# Design review: a minibinder for a DUF3841 domain-containing protein

The target is a DUF3841 domain-containing protein from Clostridiaceae.

Target sequence: MENTTLFTRQHENALIILEKEGVFRIKPEWIYRKYDDVSTHFIKKYDWLSYQSHKRVPRPSGVTYPIWCSVDEGYMLREIPGEVVIKLSIPTDQIIYFDSAKWDLILNHMYVPKNQEDEKAFYAELKARGIQNPFTLLDDSESRFHPDLVQRIRNSWERVFEIDEWTMFRVQANIWEFSLNQVLDVSK

Starting binder sequence: MKEEIKELVKQLKEIKNIDDDKVRKLLKKIRKLLFEDGSYANWKIIVVRNGDHYRVYLFESIID

This is the structural model for those sequences.
Amino acid sequence: MENTTLFTRQHENALIILEKEGVFRIKPEWIYRKYDDVSTHFIKKYDWLSYQSHKRVPRPSGVTYPIWCSVDEGYMLREIPGEVVIKLSIPTDQIIYFDSAKWDLILNHMYVPKNQEDEKAFYAELKARGIQNPFTLLDDSESRFHPDLVQRIRNSWERVFEIDEWTMFRVQANIWEFSLNQVLDVSK
Amino acid sequence: MKEEIKELVKQLKEIKNIDDDKVRKLLKKIRKLLFEDGSYANWKIIVVRNGDHYRVYLFESIID
């Protein structure tokens, strides 16, 4: 069994949860509270990502959303007041790697192209169809007039798990949970 | 965050009429600069359409 070192920044109360329960998992209300104004927008995308991630690494009962981790110490989120950075040793087969730049596209309702040529072709197709504002196709009344494009956009999002270029700042990792015995270090 | 990136975020926030192509190009440029600066992991910029205008959100951290 191979293990991989990961880094995650969490509220300092995660340490209390770990001590009390022996395991840490994301609670959905933390996502709702963090993005209060836009929580519906983000929840749709987090639900999608959780569903797709479950297909790759089965989600434990009672867990809704994964924990975000950095794959490299040099590119991890730095601690801020009230939060800690936790260094973890996680079995490699429990890790879901993804491309964070592609995730940013998904969060903004954008097509995730295969390559530069595909990107150019996709936006040329939109222009040929007279679609001026494709950005919100999935959440706008226009989405029902272009169901094939909505499906193409949604299908393209699965590329988020394809690592085209392995770079330590672009590749990120999701895990469903971690246990106290998997904690290697905590930076305050 | 570098002043150049802050200026581009300001331009994004000042878009008065829906123009998704302009938003996409601005976001691409901002992401490239964040990438080159090495701070890409620290910042997320989200544009949400709200009727006939955009709401632009700037988050310091990855969702966790």

All structures here are computer models, and every effect on binding is predicted from them rather than measured.

## The second helix and its neighbors

The first mutant changes the binder's R to K at position 24 and R to Y at position 31. In the starting design, which is the initial reference, R24 lies against the target's M110 and Y123 and forms a salt bridge with its E119, while R31 rests on the target's D104.

The predicted interaction with the target suffers badly. The mutant cannot be placed reliably, so its contacts are unknown. Arginine's reach and charge may suit this partly acidic surface, but neither edit can be blamed alone.

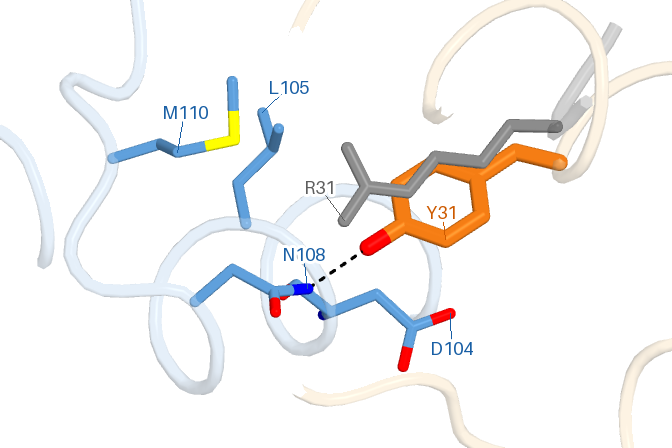
R to Y at binder position 31 near the target's D104, L105, N108 and M110, with the old side chain gray, the new one orange and target residues blue. Only one of the repeated predictions is pictured each time, with dashes for its possible hydrogen bonds; the text goes by what most predictions agree on, which may be fewer bonds.

The next mutant combines Y to L at position 40 with K to H at position 44. Both original residues engage the target's D104, Y40 through a hydrogen bond and K44 through a salt bridge. Y40 also touches the target's S100 and A101.

The pair seems to diminish predicted affinity sharply, and no dependable bound structure emerges. Leucine has no hydroxyl and histidine is mostly uncharged, so D104 plausibly loses both partners at once.

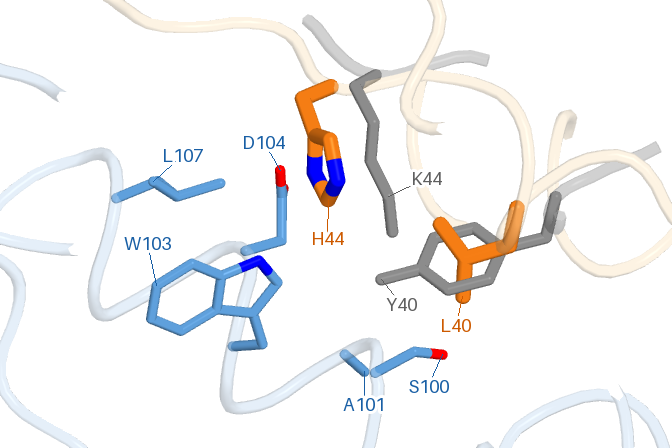
K to H at position 44 and Y to L at position 40, with the target's S100, A101, W103, D104 and L107.

Another mutant changes V to I at position 23 and F to L at position 35. These helix residues meet separate target patches: V23 touches F135, and F35 lies against F169 and R170.

The combination appears detrimental to predicted binding, and the docking becomes uncertain. Crowding at position 23 or the loss of a flat ring at position 35 could be responsible.

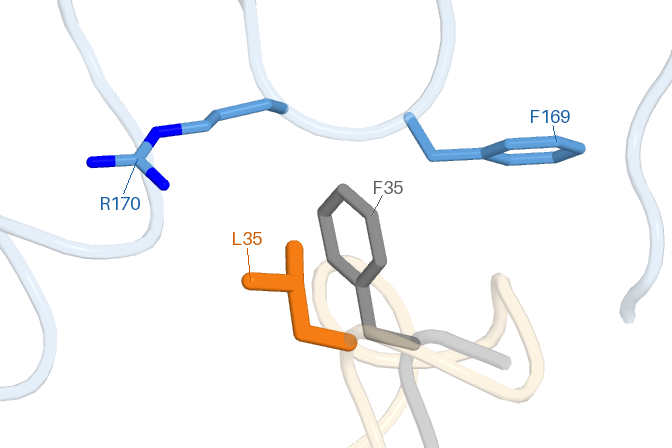
F to L at position 35, beside the target's F169 and R170.

A single edit, K to H at position 28, replaces a helix lysine that forms a salt bridge with the target's E119.

Introducing it is expected to lower binding. The model gives no trustworthy arrangement, but a shorter, largely neutral histidine is probably a poor partner for glutamate.

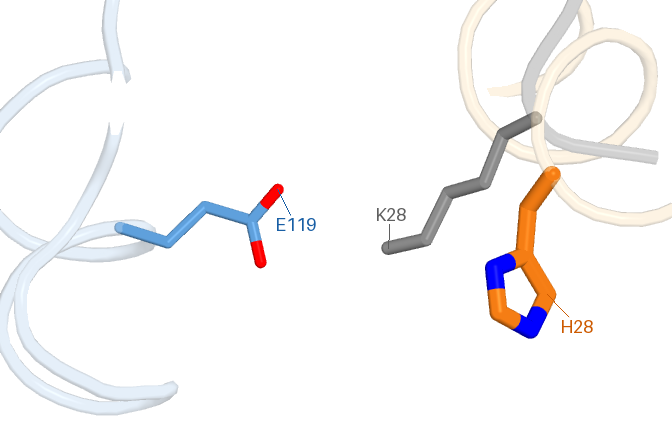
K to H at position 28, with the target's E119.

## The second strand near target D37

The edit R to Y at position 55 falls in the binder's second strand, where the arginine only grazes the target's D37.

This edit strongly disfavors binding in the prediction and leaves the binder's placement unresolved. So faint a contact does not explain so large a loss, although the positive charge may help near the acidic D37.

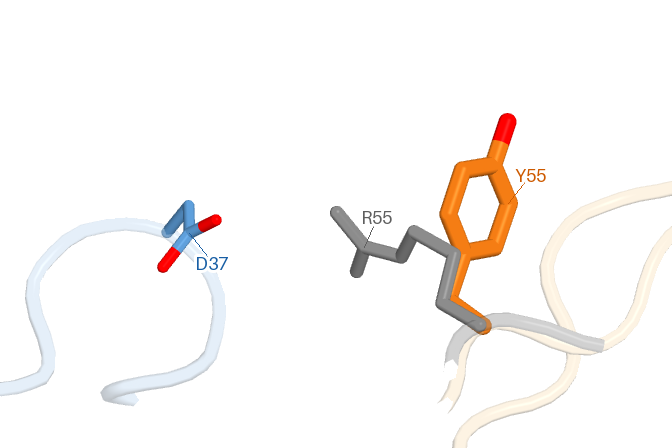
R to Y at position 55, with the target's D37.

## The helix tip at target N133 to F135

The edit D to E at position 20 lengthens a side chain at the start of the second helix. D20 nestles against the target's N133, P134 and F135. Its backbone hydrogen-bonds to N133, and its side chain to the backbone of F135.

The modelled interaction suffers greatly, with no credible docking. Since the charge is unchanged, the likely issue is geometry: aspartate seems to put its carboxylate at just the distance the target backbone needs.

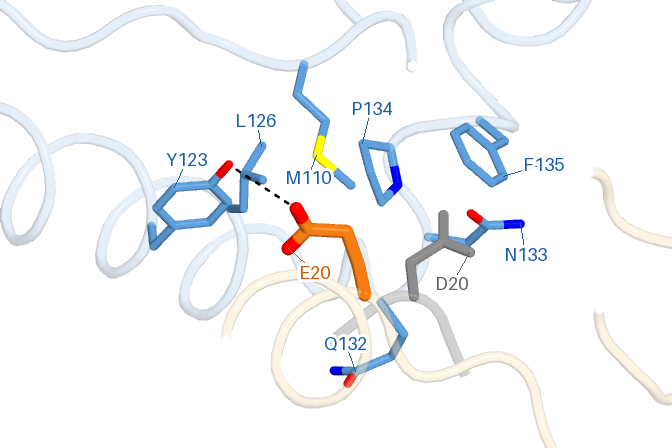
D to E at position 20, with the target's Q132 to F135, M110 and Y123.

The same aspartate is edited again, D to I at position 20, along with I to V at position 45. In the binder's first strand, I45 makes a backbone hydrogen bond to the target's N108.

These edits seem to diminish predicted affinity, and the complex is again poorly defined. Isoleucine's side chain cannot hydrogen-bond, which fits the need for a short polar group at position 20, though the valine may also contribute.

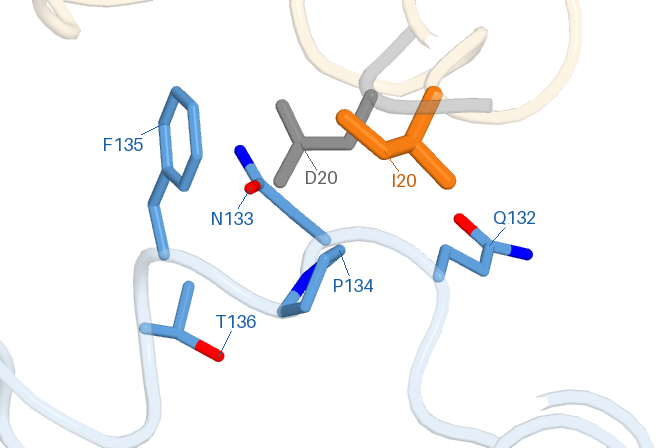
D to I at position 20, along the target's Q132 to T136.

## The loop facing target Y75

The edit G to E at position 38 adds a side chain to the loop after the second helix. The glycine has no consistent contact with the target.

It appears beneficial to predicted binding, and this mutant becomes the reference. E38 hydrogen-bonds to the target's Y75 and lies against both Y75 and F169, so the gain probably comes from engaging this aromatic patch.

Other contacts shift too. The binder's R31 gains the target's L105 and A101 backbone, and F35 trades the target's F169 for D104. The binder's R24 loses its salt bridge to E119, and F59 leaves the target's F42.

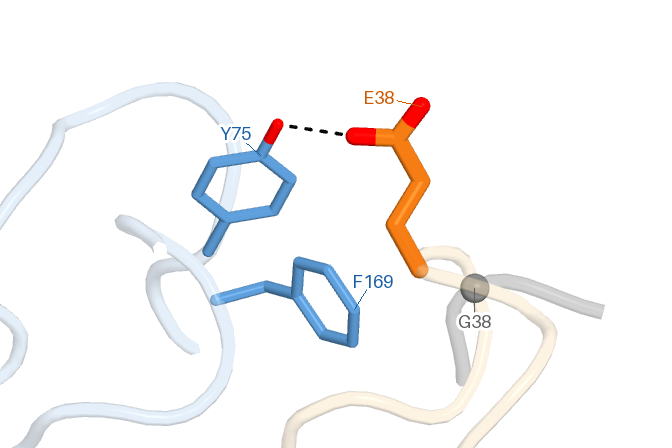
G to E at position 38, with the target's Y75 and F169.

## The strands, the tail and the helix beside them

One mutant combines L to N at position 27, K to R at position 44 and I to L at position 63. In the reference, L27 touches the target's F135, K44 pairs with its D104, and I63, in the binder's tail, touches its Y46.

Introducing these edits is predicted to lower binding steeply, and no reliable complex results. Putting a polar asparagine against F135 is one plausible cause, but the three effects cannot be separated.

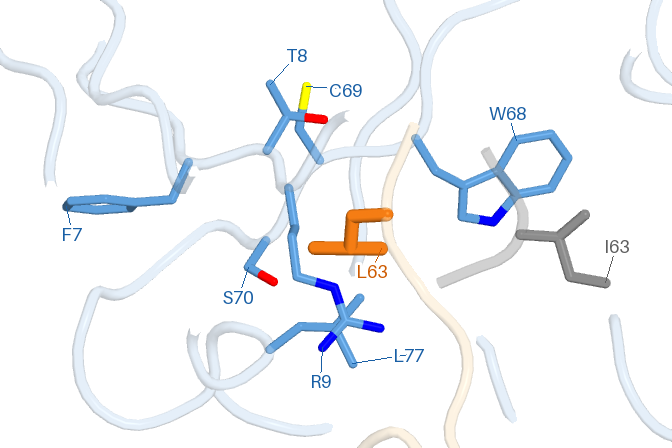
I to L at position 63, with the mutant laid onto the reference's pose near the target's R9, W68, S70 and L77.

The edit I to L at position 45 alters a strand residue that meets the target through its backbone hydrogen bond to N108.

This edit disfavors binding in the model. L45 keeps that bond, while the binder's R31 loses a salt bridge with the target's D104. The effect may be indirect, through the binder's own packing, as the local contacts do not explain it.

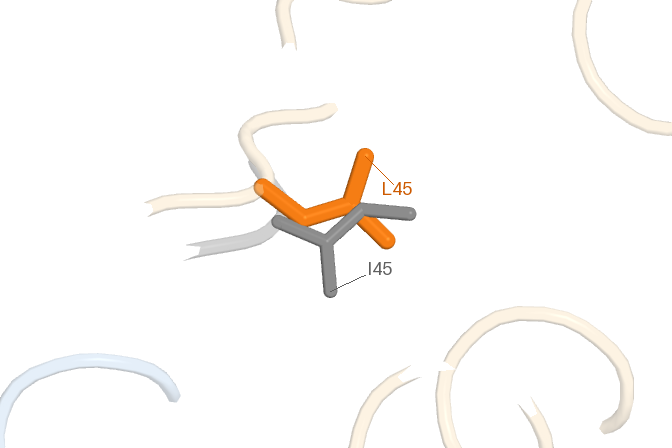
I to L at position 45, with no target residue near enough to be drawn.

The edit E to Y at position 60 replaces a tail glutamate that rests against the target's L77.

The predicted interaction suffers. Y60 touches the target's I80 instead. The binder's R24 regains its salt bridge to E119 and R31 touches D104, but R31 loses its hydrogen bond to A101, E38 loses its bond to Y75, and F35 leaves D104. The bulky ring may nudge the binder enough to cost more than it adds.

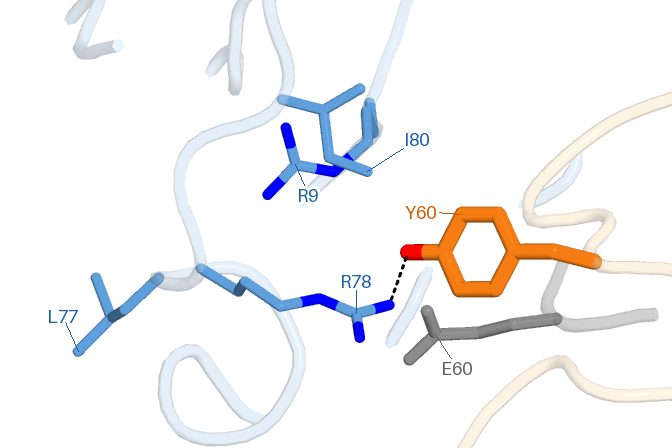
E to Y at position 60, with the target's R9, L77, R78 and I80.

The edit V to F at position 48 enlarges a first-strand residue that touches the target's H41.

It seems to leave predicted affinity essentially intact, and the reference stays. F48 keeps H41 and also reaches the target's V38. There is apparently room for a ring, but little reward for it.

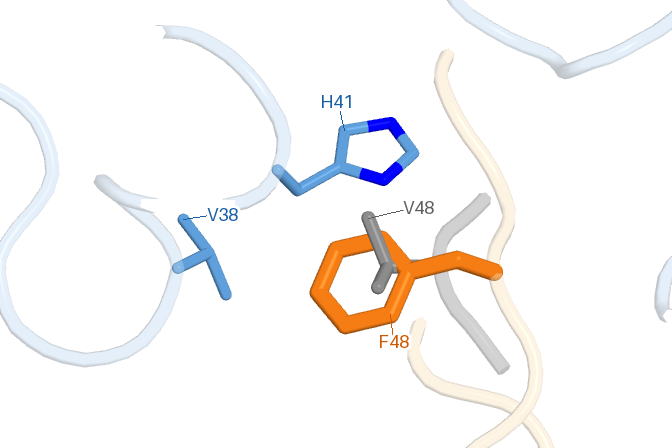
V to F at position 48, with the target's V38 and H41.

Back on the helix, V to L at position 23 changes the valine that sits against the target's F135.

The edit appears highly detrimental to predicted binding, and the mutant finds no convincing placement. Together with the earlier mutant carrying isoleucine here, this suggests little spare room beside F135.

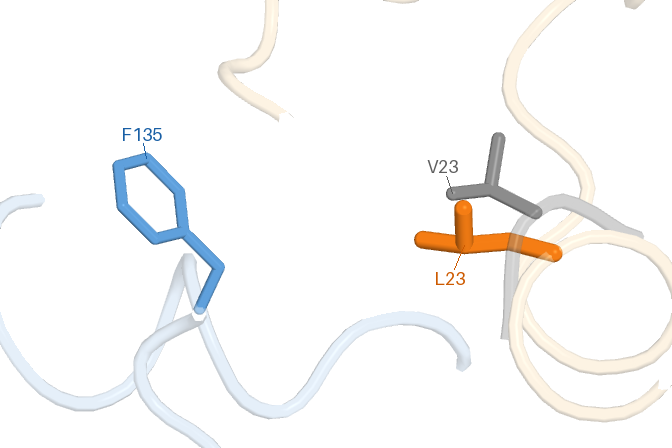
V to L at position 23, with the target's F135.

The next mutant changes E to D at position 38, I to V at position 46 and D to N at position 64. E38 engages the target's Y75 and F169, I46 lies on its F42 and L107, and the terminal D64 forms a salt bridge with its K34.

Introducing the three is expected to raise binding, and all are carried into the new reference. D38 still touches Y75 but lacks the hydrogen bond, and V46 keeps both partners. N64 gives up the salt bridge, touching the target's I26 and hydrogen-bonding to the backbone of P66 and W68.

Elsewhere, the binder's R31, F35 and F59 pick up the target's D104, F169 and F42 respectively, while I63 leaves the target's Y46. A neutral amide may let the tail settle against the target backbone, but no edit is tested alone.

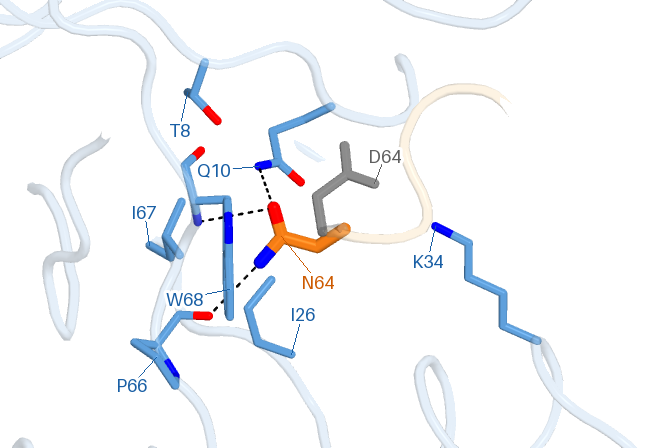
D to N at position 64, with the target's Q10, I26, K34, P66 and W68.

Another mutant combines R to Q at position 24, V to A at position 47 and R to N at position 49. R24 lies against the target's M110 and Y123, V47 makes a backbone hydrogen bond to its N108, and R49 touches its T136.

These edits heavily disfavor predicted binding, leaving the bound arrangement in doubt. All three shorten side chains and two remove positive charge, so lost packing and altered electrostatics are both possible causes.

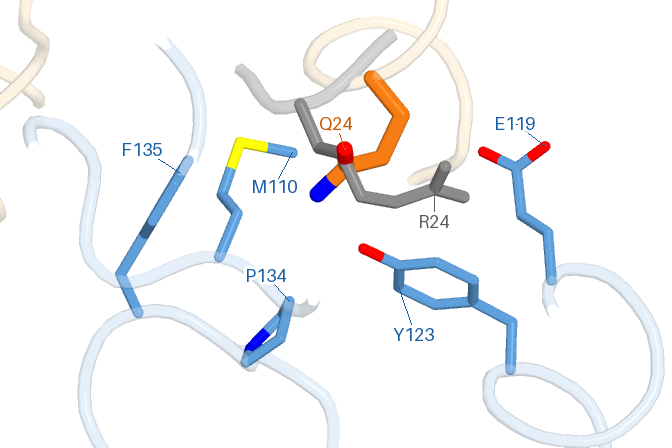
R to Q at position 24, with the target's M110, E119, Y123, P134 and F135.

## The region around target W68

The edit I to N at position 62 puts a polar residue in the tail. In the current reference, I62 only brushes the target's K34.

The modelled interaction benefits, and this mutant takes over as the reference. N62 makes a backbone hydrogen bond to K34 and lies against the target's W68 and L77. Its neighbor I63 regains the target's Y46, although the binder's R31 loses a contact with D104. Asparagine may allow a backbone shape that seats the tail more closely.

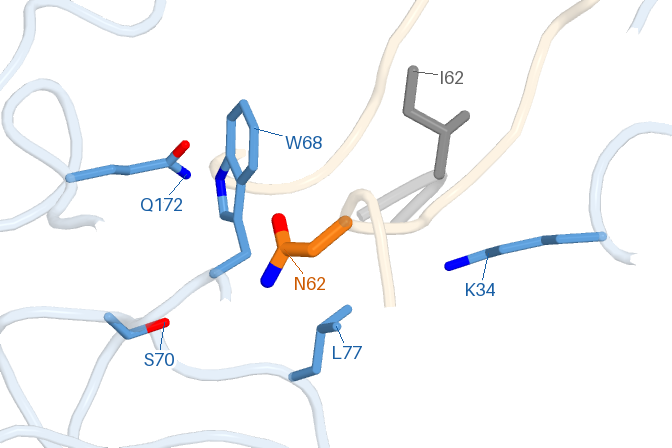
I to N at position 62, with the old binder laid onto the new pose beside the target's K34, W68, S70, L77 and Q172.

Next door, I to S at position 63 replaces an isoleucine that sits among the target's I31, Y46 and W68.

This seems to diminish predicted affinity. S63 only skims the target's Q10, K34 and W68. The binder's N62 loses K34 and W68, and D20 loses its backbone bond to N133, though L27 and V47 gain contact with the target's F135. Serine is probably too small and polar to anchor the tail in this hydrophobic pocket.

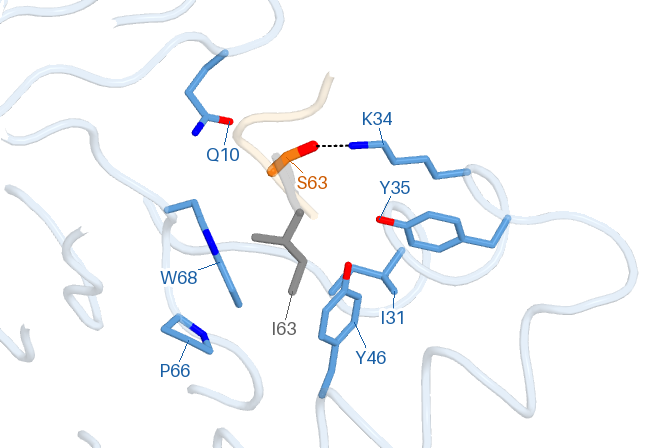
I to S at position 63, with the target's I31, K34, Y35, Y46 and W68.

Another mutant pairs D to E at position 38 with K to Y at position 44. In the current reference, D38 hydrogen-bonds to the target's Y75 and touches F169, while K44 forms its salt bridge with D104.

The pair appears highly beneficial to predicted binding, and both edits are kept. E38 makes the same contacts as the aspartate. Y44 lies against the target's S100, W103 and D104 and hydrogen-bonds to Q172. The target's D104 also gains a salt bridge from R31, contact with F35 and a backbone hydrogen bond from I45. The binder's I18 loses its contact with the target's N133, D20 its backbone bond there, and N62 its contact with L77.

Tyrosine plausibly fills this partly aromatic site while R31 takes over the charge pairing, but the credit belongs to the two edits together.

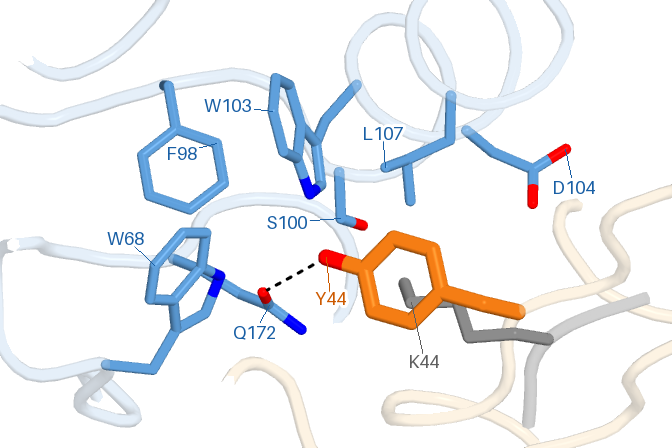
K to Y at position 44, with the target's W68, S100, W103, D104 and Q172.

## The resulting complex

That mutant is the best design overall. It differs from the start by G to E at position 38, K to Y at position 44, I to V at position 46, I to N at position 62 and D to N at position 64. Its interface is modelled with confidence, and its predicted binding is far stronger than that of the starting design.

Final binder sequence: MKEEIKELVKQLKEIKNIDDDKVRKLLKKIRKLLFEDESYANWYIVVVRNGDHYRVYLFESNIN

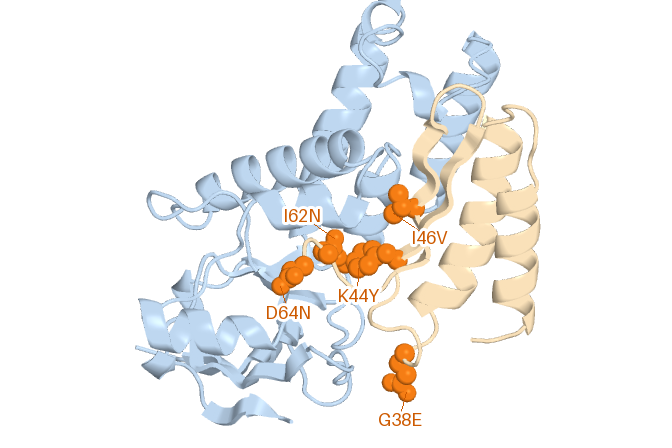
The whole final complex, with the target pale blue, the binder pale orange and side chains that differ from the start as orange spheres.

## What this target wants

On the binder's helix, the predictions favor aspartate at position 20 and a compact valine at 23, both against the target's F135, and lysine at 28 for its E119. They also support keeping R24, R31 and F35, though these were only changed alongside other edits.

In the following loop, they favor an acidic side chain at 38 facing the target's Y75 and F169. Tyrosine at 44, together with E38, suits the site by the target's W103 and Q172. The binder's I45 and V47 hold the target's N108 through their backbones, and a branched hydrophobic residue at 46 covers its F42 and L107. Position 48 accepts either valine or phenylalanine.

In the tail, the models favor asparagine at 62 and a sizeable hydrophobic residue, isoleucine, at 63 for the pocket formed by the target's I31, Y46 and W68. Asparagine at 64 has support only as part of a group of edits.

The predictions argue against longer side chains at 20 and 23, histidine at 28, leucine at 45, tyrosine at 55 or 60, and serine at 63. Even conservative swaps can be costly in these models, so shape deserves as much attention as chemical class.